Redesigning a Minibinder for a Class III Ribonucleotide Reductase

The starting design is a 93-residue minibinder that lays two helices against a largely helical site on its target, a sequence from the large subunit of the class III (anaerobic) ribonucleotide reductase of Lactobacillales. All structures here are predicted, and every binding outcome is computed from their interfaces, not measured.

Target: MIALEEKITILPTLFVEKRDGRRVVFDVDKIDKALHKAADKVMDVTPLVEKRLNALTERIVTEIHSRFPQGVKIYEIQNIVEHELLEAKEYALAEEYITYRTQRDFERSKSDRYQL

Starting design: SKISKKEKKEKAIKVLEQIKERIDERKEELFKQFIKLFRELKKLEKSGDNKGENEIEEEDIREALEDIDQKIRRLKKLKEVVEEIEEELEKES

Computed backbone of the complex, before any changes:
């Protein structure tokens, strides 16, 4: 019997296409870290919360592999994260995640016009 | 502390309204960026239309315009999801 975390480990390698065209190996840990960063700002991360975040990460990773087996862009990952948080009714977490992403995009656009 | 079902619903709706406000703010900023870049593109097209001298720069701007348009379209779809959730919550009385 394969443990749950081992099931994720045996999924095919997935590549992320960066904005500059580079391709890098998809790193599940970045999803987990992003969710924990948002959670730290809006709640106490208890063992029960940790279990919920792990379940969200598993669903997000599964959805990415299902929808984008040949490669995924960063904005597609971010859209999946946002929709999965809303579907899971994690509204405070969703607000924090969306706000953080919006602020970052906002700052970059103000300073990067000739790099568009 | 314990809060009633009505208070949980009202809190959730308030957060969803805040999300919609954030989305609208971002769409407005993207639209302003779109208009600014579009004007720059038209200036470049006019200044180089007889020689094609700005073709690489013009293509970069067109790609940026398309990227901004895609971001606006995705934010519209995200807002529709938020609106559907709000409607479902308001049916719970």
């Amino acid at each position: 019997m394969i443990a749950l975390e081992e099931k994720i480990t045996i999924l095919p390698t997935l590549f992320v296409e960066k904005r500059d065209g580079r391709r890098v190996v998809f790193d599940v840990d970045k999803i987990d870290k992003a969710l924990h960063k948002a959670a730290d700002k809006v709640m106490d991360v208890t063992p029960l919360v940790e279990k919920r975040l792990n379940a969200l990460t598993e669903r997000i990773v599964t959805e990415i592999h299902s929808r984008f087996p040949q490669g995924v862009k960063i904005y597609e990952i971010q859209n999946i994260v946002e929709h999965e948080l809303l579907e899971a009714k994690e509204y405070a977490l969703a607000e924090e995640y969306i706000t953080y992403r919006t602020q970052r995009d906002f700052e970059r656009s103000k300073s990067d016009r000739y790099q568009l | 502390s314990k809060i009633s079902k009505k208070e949980k619903k009202e809190k959730a709706i308030k957060v969803l309204e805040q999300i919609k406000e954030r989305i609208d703010e971002r769409k407005e900023e993207l639209f302003k960026q779109f208009i600014k870049l579009f004007r720059e593109l038209k200036k470049l097209e006019k200044s180089g239309d007889n020689k094609g001298e700005n073709e690489i720069e013009e293509e970069d701007i067109r790609e940026a315009l398309e990227d901004i348009d895609q971001k606006i379209r995705r934010l519209k779809k995200l807002k529709e999801v938020v609106e559907e959730i709000e409607e479902e919550l308001e049916k719970e009385s």

On the binder's first helix, Ala12, Val15 and Leu16 gather around target Tyr91, while Ile19, Arg26, Glu29, Gln33 and Glu40 follow the target from Glu95 to Arg113. On the second, Arg74, Leu78, Val81 and Ile85 cover target residues including Tyr75, Glu82, His83 and Leu86. Edits are always to the binder, and their contact partners belong to the target. Each design is built on and compared with the baseline, the best design so far.

What happens with I19K, where Ile19 packs against target Glu95? The design is far less likely to bind, by the model, and has no reliable pose. Lysine might seem a match for glutamate, but this position probably needs isoleucine's hydrophobic bulk.

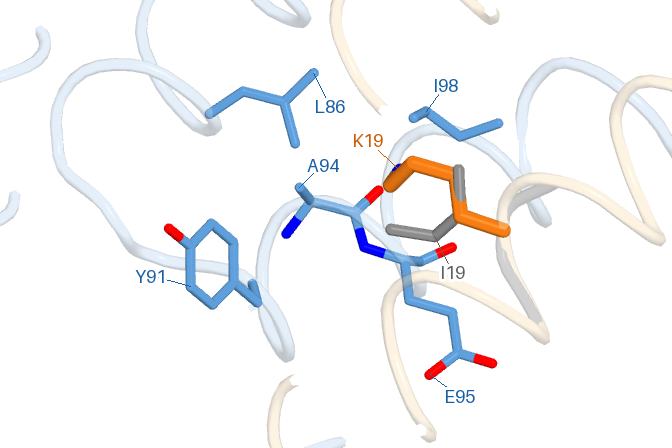
I19K overlaid on the earlier pose near target Tyr91, Glu95 and Ile98, with the old side chain gray, the new one orange and target residues blue. In every panel, a dashed line is a polar contact in that particular model; the text goes by what most predictions agree on, which may be fewer bonds.

How does E40D fare, given Glu40's salt bridge to target Arg113? It is predicted to be neutral, so the baseline stays. The shorter Asp40 keeps no steady contact, suggesting that this bridge contributes little.

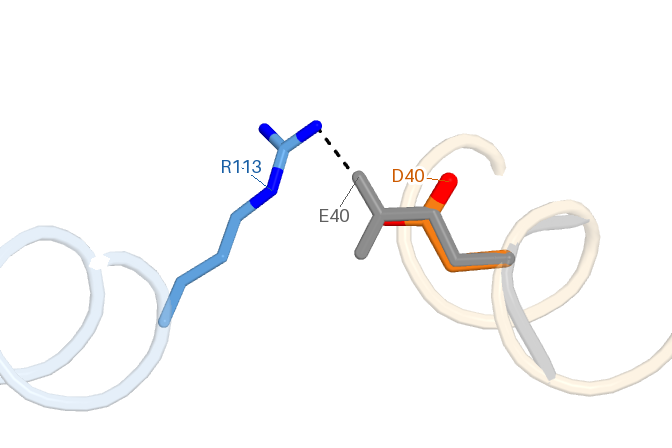
E40D near target Arg113, with the old binder overlaid on the new pose.

What about R22L/R74E/L89I? Arg22 grazes target Thr99, Arg74 rests on Tyr75 near the like-charged Arg101, and Leu89 grazes Tyr91. Predicted affinity decreases sharply, with no dependable pose. Any relief of charge repulsion is not enough, and no single edit can be blamed.

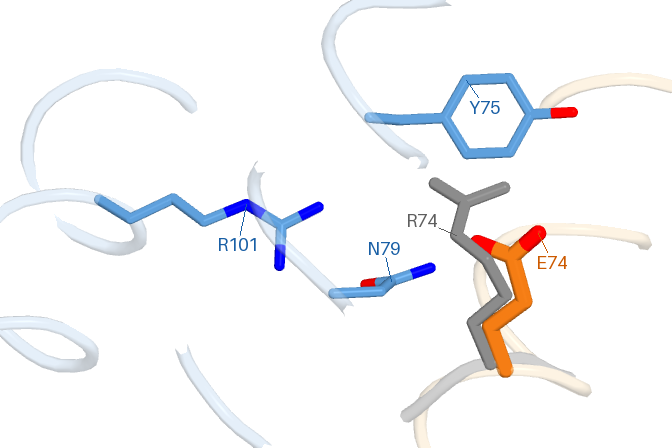
R74E overlaid on the earlier pose near target Tyr75, Asn79 and Arg101.

What does I85Y do, where second-helix Ile85 packs on target Leu86 and Tyr91? The design is predicted to bind far better and becomes the baseline. Tyr85 trades the Tyr91 contact for packing and a hydrogen bond with Glu87, while keeping Leu86. A ring with a hydroxyl tip plausibly suits this mixed nonpolar and acidic patch. Elsewhere, binder Ile19 gains Ala94, and binder Arg26 moves from Asp105 to Gln103.

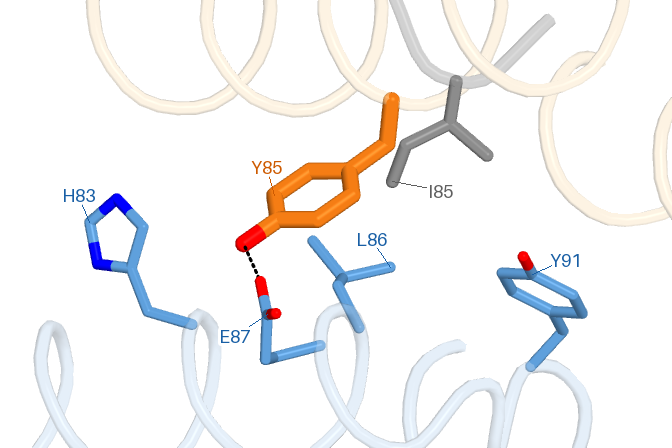
I85Y near target His83, Leu86, Glu87 and Tyr91.

How does I19V compare, with Ile19 now against target Ala94, Glu95 and Ile98? It is predicted to be strongly deleterious, and the model cannot place the binder with confidence. Valine is just one carbon smaller, so this spot seems to demand the right size as well as hydrophobicity.

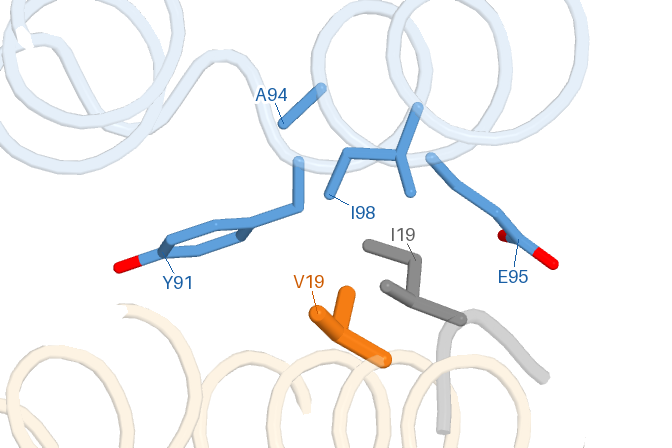
I19V near target Tyr91, Ala94, Glu95 and Ile98.

What follows from D67E, when second-helix Asp67 has no steady partner? The design is predicted to bind much worse. Glu67 hydrogen-bonds to the backbone of target Lys110 and Ser111, and binder Asp60 and Glu63 form salt bridges to Lys110. However, binder Arg26 loses Gln103 and Glu29 loses Phe106, so the new contacts may come at the expense of more useful ones.

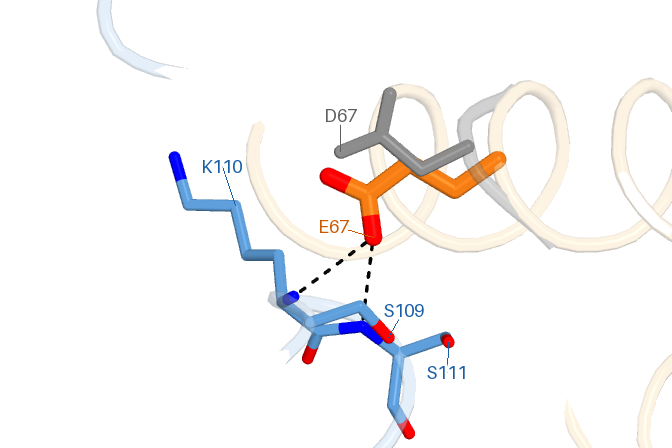
D67E near target Ser109, Lys110 and Ser111.

What is the effect of R22Y, where Arg22 lies against target Thr99? Predicted affinity falls steeply, and no trustworthy pose emerges. A broad, rigid ring may not fit where a flexible arginine does.

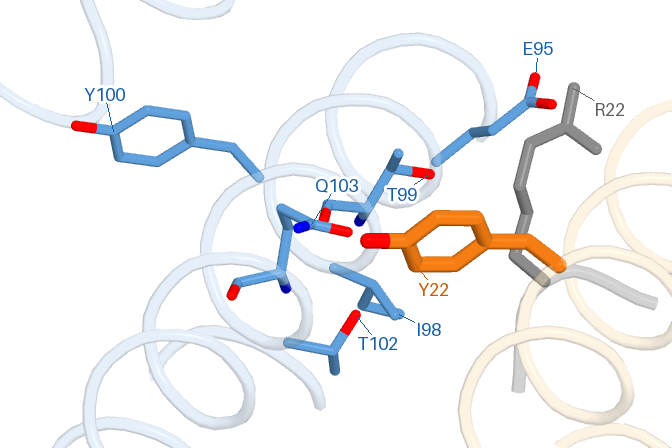
R22Y overlaid on the earlier pose near target Glu95, Thr99 and Thr102.

How does A12D/E29G/R74Q perform, when the old residues pack on target Tyr91, Phe106 and Tyr75, respectively? By the model, binding is much less likely, and the pose is uncertain. A charge beside Tyr91, a helix-weakening glycine or the loss of arginine's reach could each be responsible.

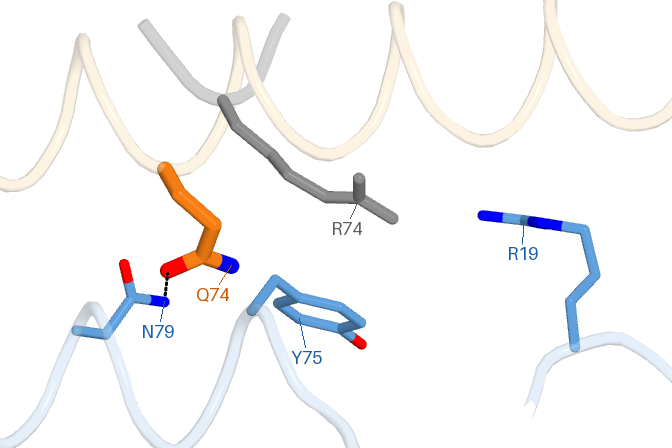
R74Q near target Arg19, Tyr75 and Asn79.

And A12E alone, at the alanine that touches target Tyr91? It is predicted to bind far worse, with no reliable pose. Both acidic replacements appear in strongly disfavored designs, suggesting that this spot suits a small, uncharged side chain.

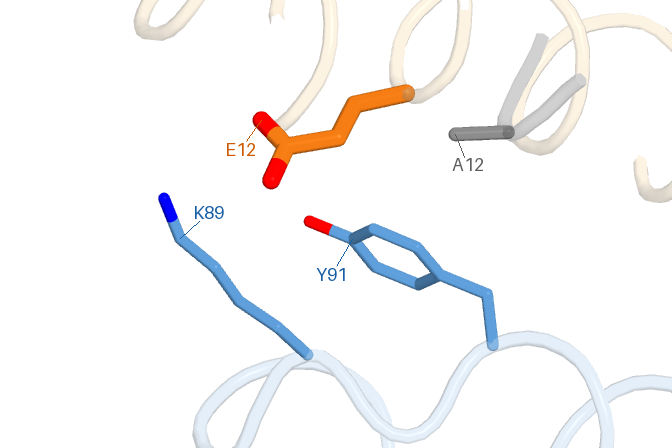
A12E near target Lys89 and Tyr91.

What comes of V81L, where second-helix Val81 packs on target His83? Predicted affinity increases, and this becomes the baseline. Leu81 keeps His83 and also reaches Leu86, although binder Lys71 stops packing on Asp105. The longer side chain probably fills nonpolar space that valine leaves open.

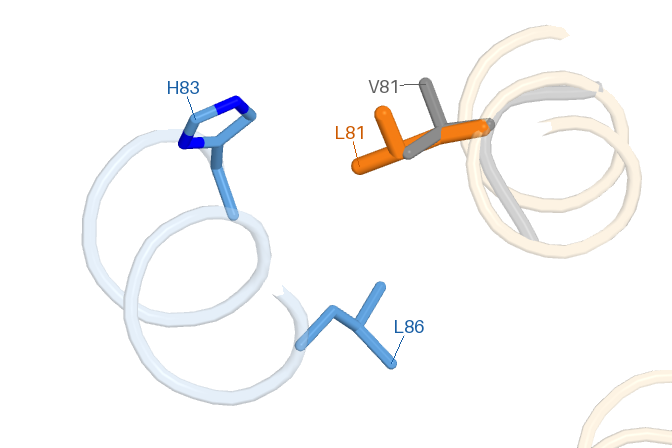
V81L near target His83 and Leu86.

What does L30V change, given that first-helix Leu30 rests on target Phe106? The edit is predicted to be highly deleterious. Val30 has no steady contact, and hydrogen bonds from binder Arg26 to Gln103 and binder Lys71 to the Asp105 backbone disappear, though binder Glu57 gains a salt bridge to Arg113. Valine is probably too short to reach the ring.

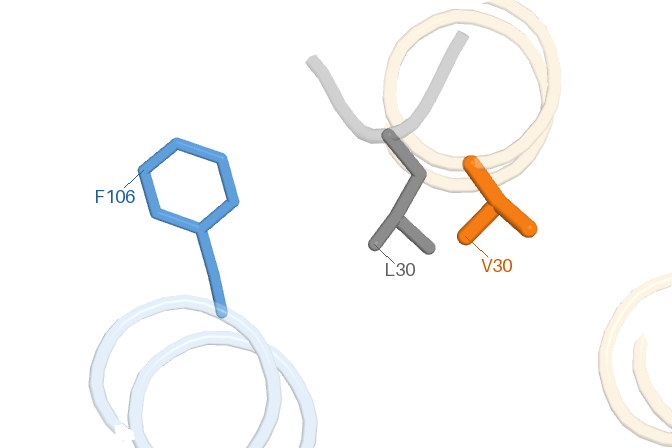
L30V near target Phe106.

How does Q18R/R22V/A64N turn out? Gln18 hydrogen-bonds to target Glu95, Arg22 brushes Glu95 and Thr99, and Ala64 packs on Arg113. The design is more likely to bind, by the model, and all three edits enter the baseline. Arg18 packs against Glu95 and forms a salt bridge with it, Val22 skims Thr99 and Thr102, and Asn64 only brushes Arg113. The charge pair is a plausible reason, but no edit is tested alone.

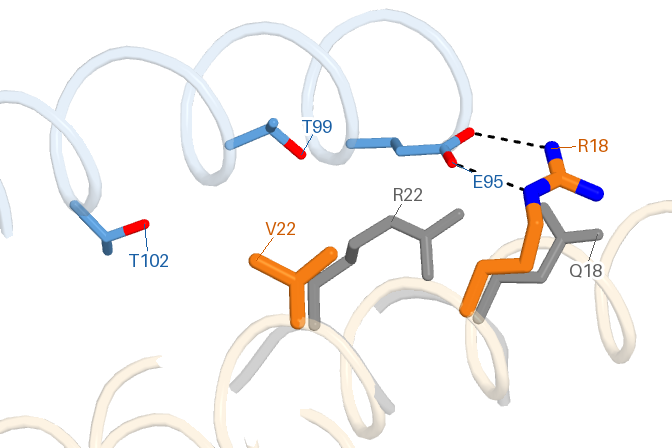
R22V and Q18R near target Glu95, Thr99 and Thr102.

What about V15M, where Val15 sits against target Tyr91 and Glu95? Predicted affinity decreases. Met15 keeps Tyr91 but exchanges Glu95 for Ala92, and binder Lys71 loses its hydrogen bond to Ser109. Compact valine may fit here more snugly than a long, flexible chain.

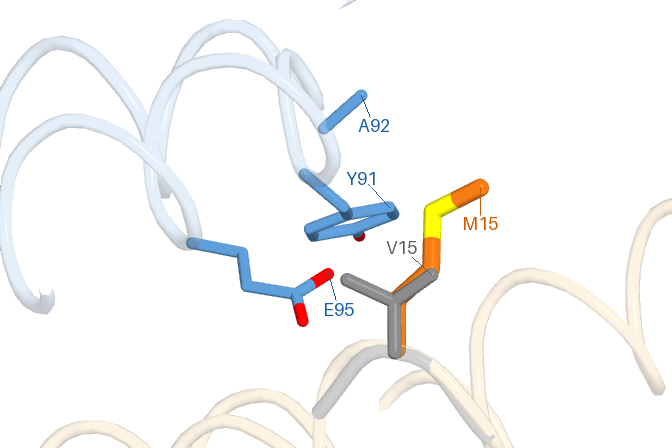
V15M near target Tyr91, Ala92 and Glu95.

What results from R18L/I19E/N64D? Arg18 pairs with target Glu95, Ile19 packs on Ala94, Glu95 and Ile98, and Asn64 grazes Arg113. The design is predicted to bind worse, in a different pose. Leu18 and Asp64 have no steady partners. Glu19 packs on Ile98 and forms a salt bridge with Arg101, but also presses against the like-charged Glu82. Losing isoleucine is a likely cause, given the earlier edits there, though the others may contribute.

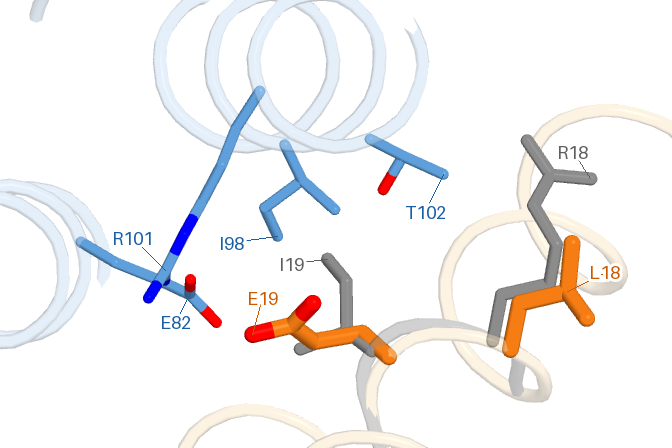
I19E and R18L near target Glu82, Ile98 and Arg101, with the old binder overlaid on the new pose.

How does L37F fare, when first-helix Leu37 has no steady partner? Predicted affinity is essentially unchanged, and the baseline stands. Phe37 finds no partner either. Binder Lys71 again loses its bond to target Ser109, so that bond appears dispensable.

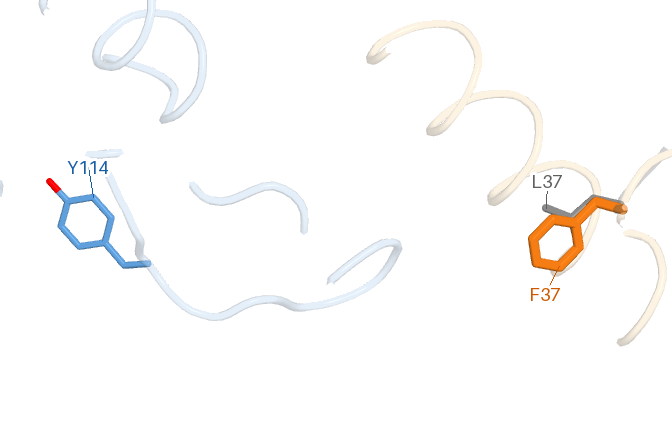
L37F near target Tyr114.

What does D67E do on the present baseline, where Asp67 lightly touches target Arg19 and Ser109? This time it is predicted to be neutral and is not kept. Glu67 lies near the like-charged Asp112, and binder Lys36 near Arg113. The earlier rearrangement around Lys110 is absent, so the edit's effect seems to depend on the rest of the binder.

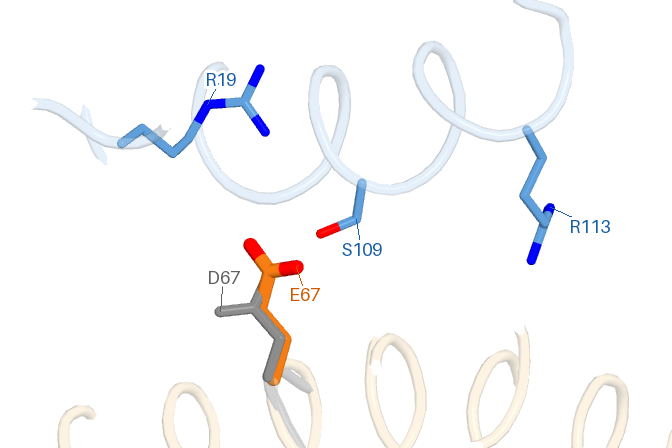
D67E near target Arg19, Ser109 and Arg113.

What happens with R18M/L37F/L81N? Arg18 pairs with target Glu95, Leu37 has no steady contact, and Leu81 packs on His83 and Leu86. The model rates binding far less likely and settles on no pose. Since L37F alone is neutral, suspicion falls on removing the charge at 18, making 81 polar, or both.

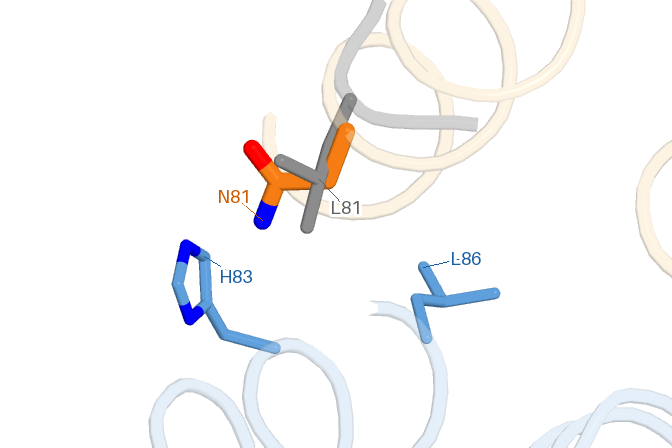
L81N overlaid on the earlier pose near target His83 and Leu86.

What is the effect of F31R, when first-helix Phe31 makes no steady target contact? The design is predicted to bind about as well, and the baseline remains. Arg31 also stays clear of the target, which probably explains why so large a chemical change matters so little.

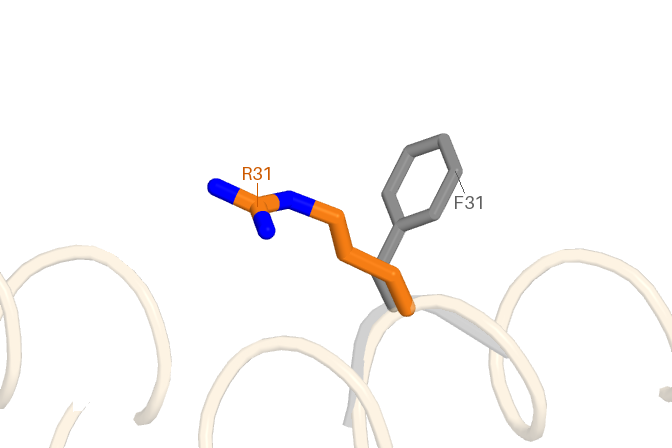
F31R, with no target residue close enough to be drawn.

The best design overall carries Q18R/R22V/A64N/V81L/I85Y. It has a confidently modelled interface and is predicted to bind far better than the start.

Final design: SKISKKEKKEKAIKVLERIKEVIDERKEELFKQFIKLFRELKKLEKSGDNKGENEIEEEDIRENLEDIDQKIRRLKKLKELVEEYEEELEKES

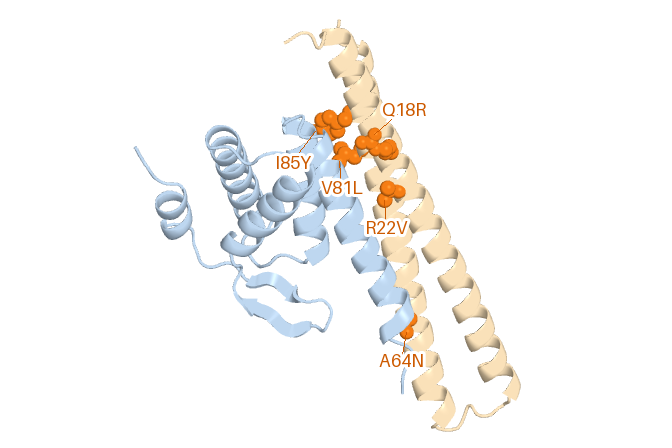
The final complex, with the target pale blue, the binder pale orange and side chains changed from the start as orange spheres.

For this target, the predictions favor closely fitted nonpolar side chains on the first helix: small Ala12, compact Val15 and Leu16 around target Tyr91, Ile19 against Ala94, Glu95 and Ile98, and Leu30 on Phe106. On the second helix, they favor Leu81 across target His83 and Leu86, and Tyr85 offering both a ring and a hydrogen bond to His83 and Glu87. Binder Arg26 supplies hydrogen bonds around target Thr102 and Gln103, and Arg18 pairs with Glu95, though neither is tested alone.

The predictions disfavor charge at binder positions 12 and 19, shortening 19 or 30, methionine at 15 and tyrosine at 22. The edits at 31, 37 and 40 make little difference, and extra salt bridges near target Lys110 and Arg113 do not appear to make up for lost packing.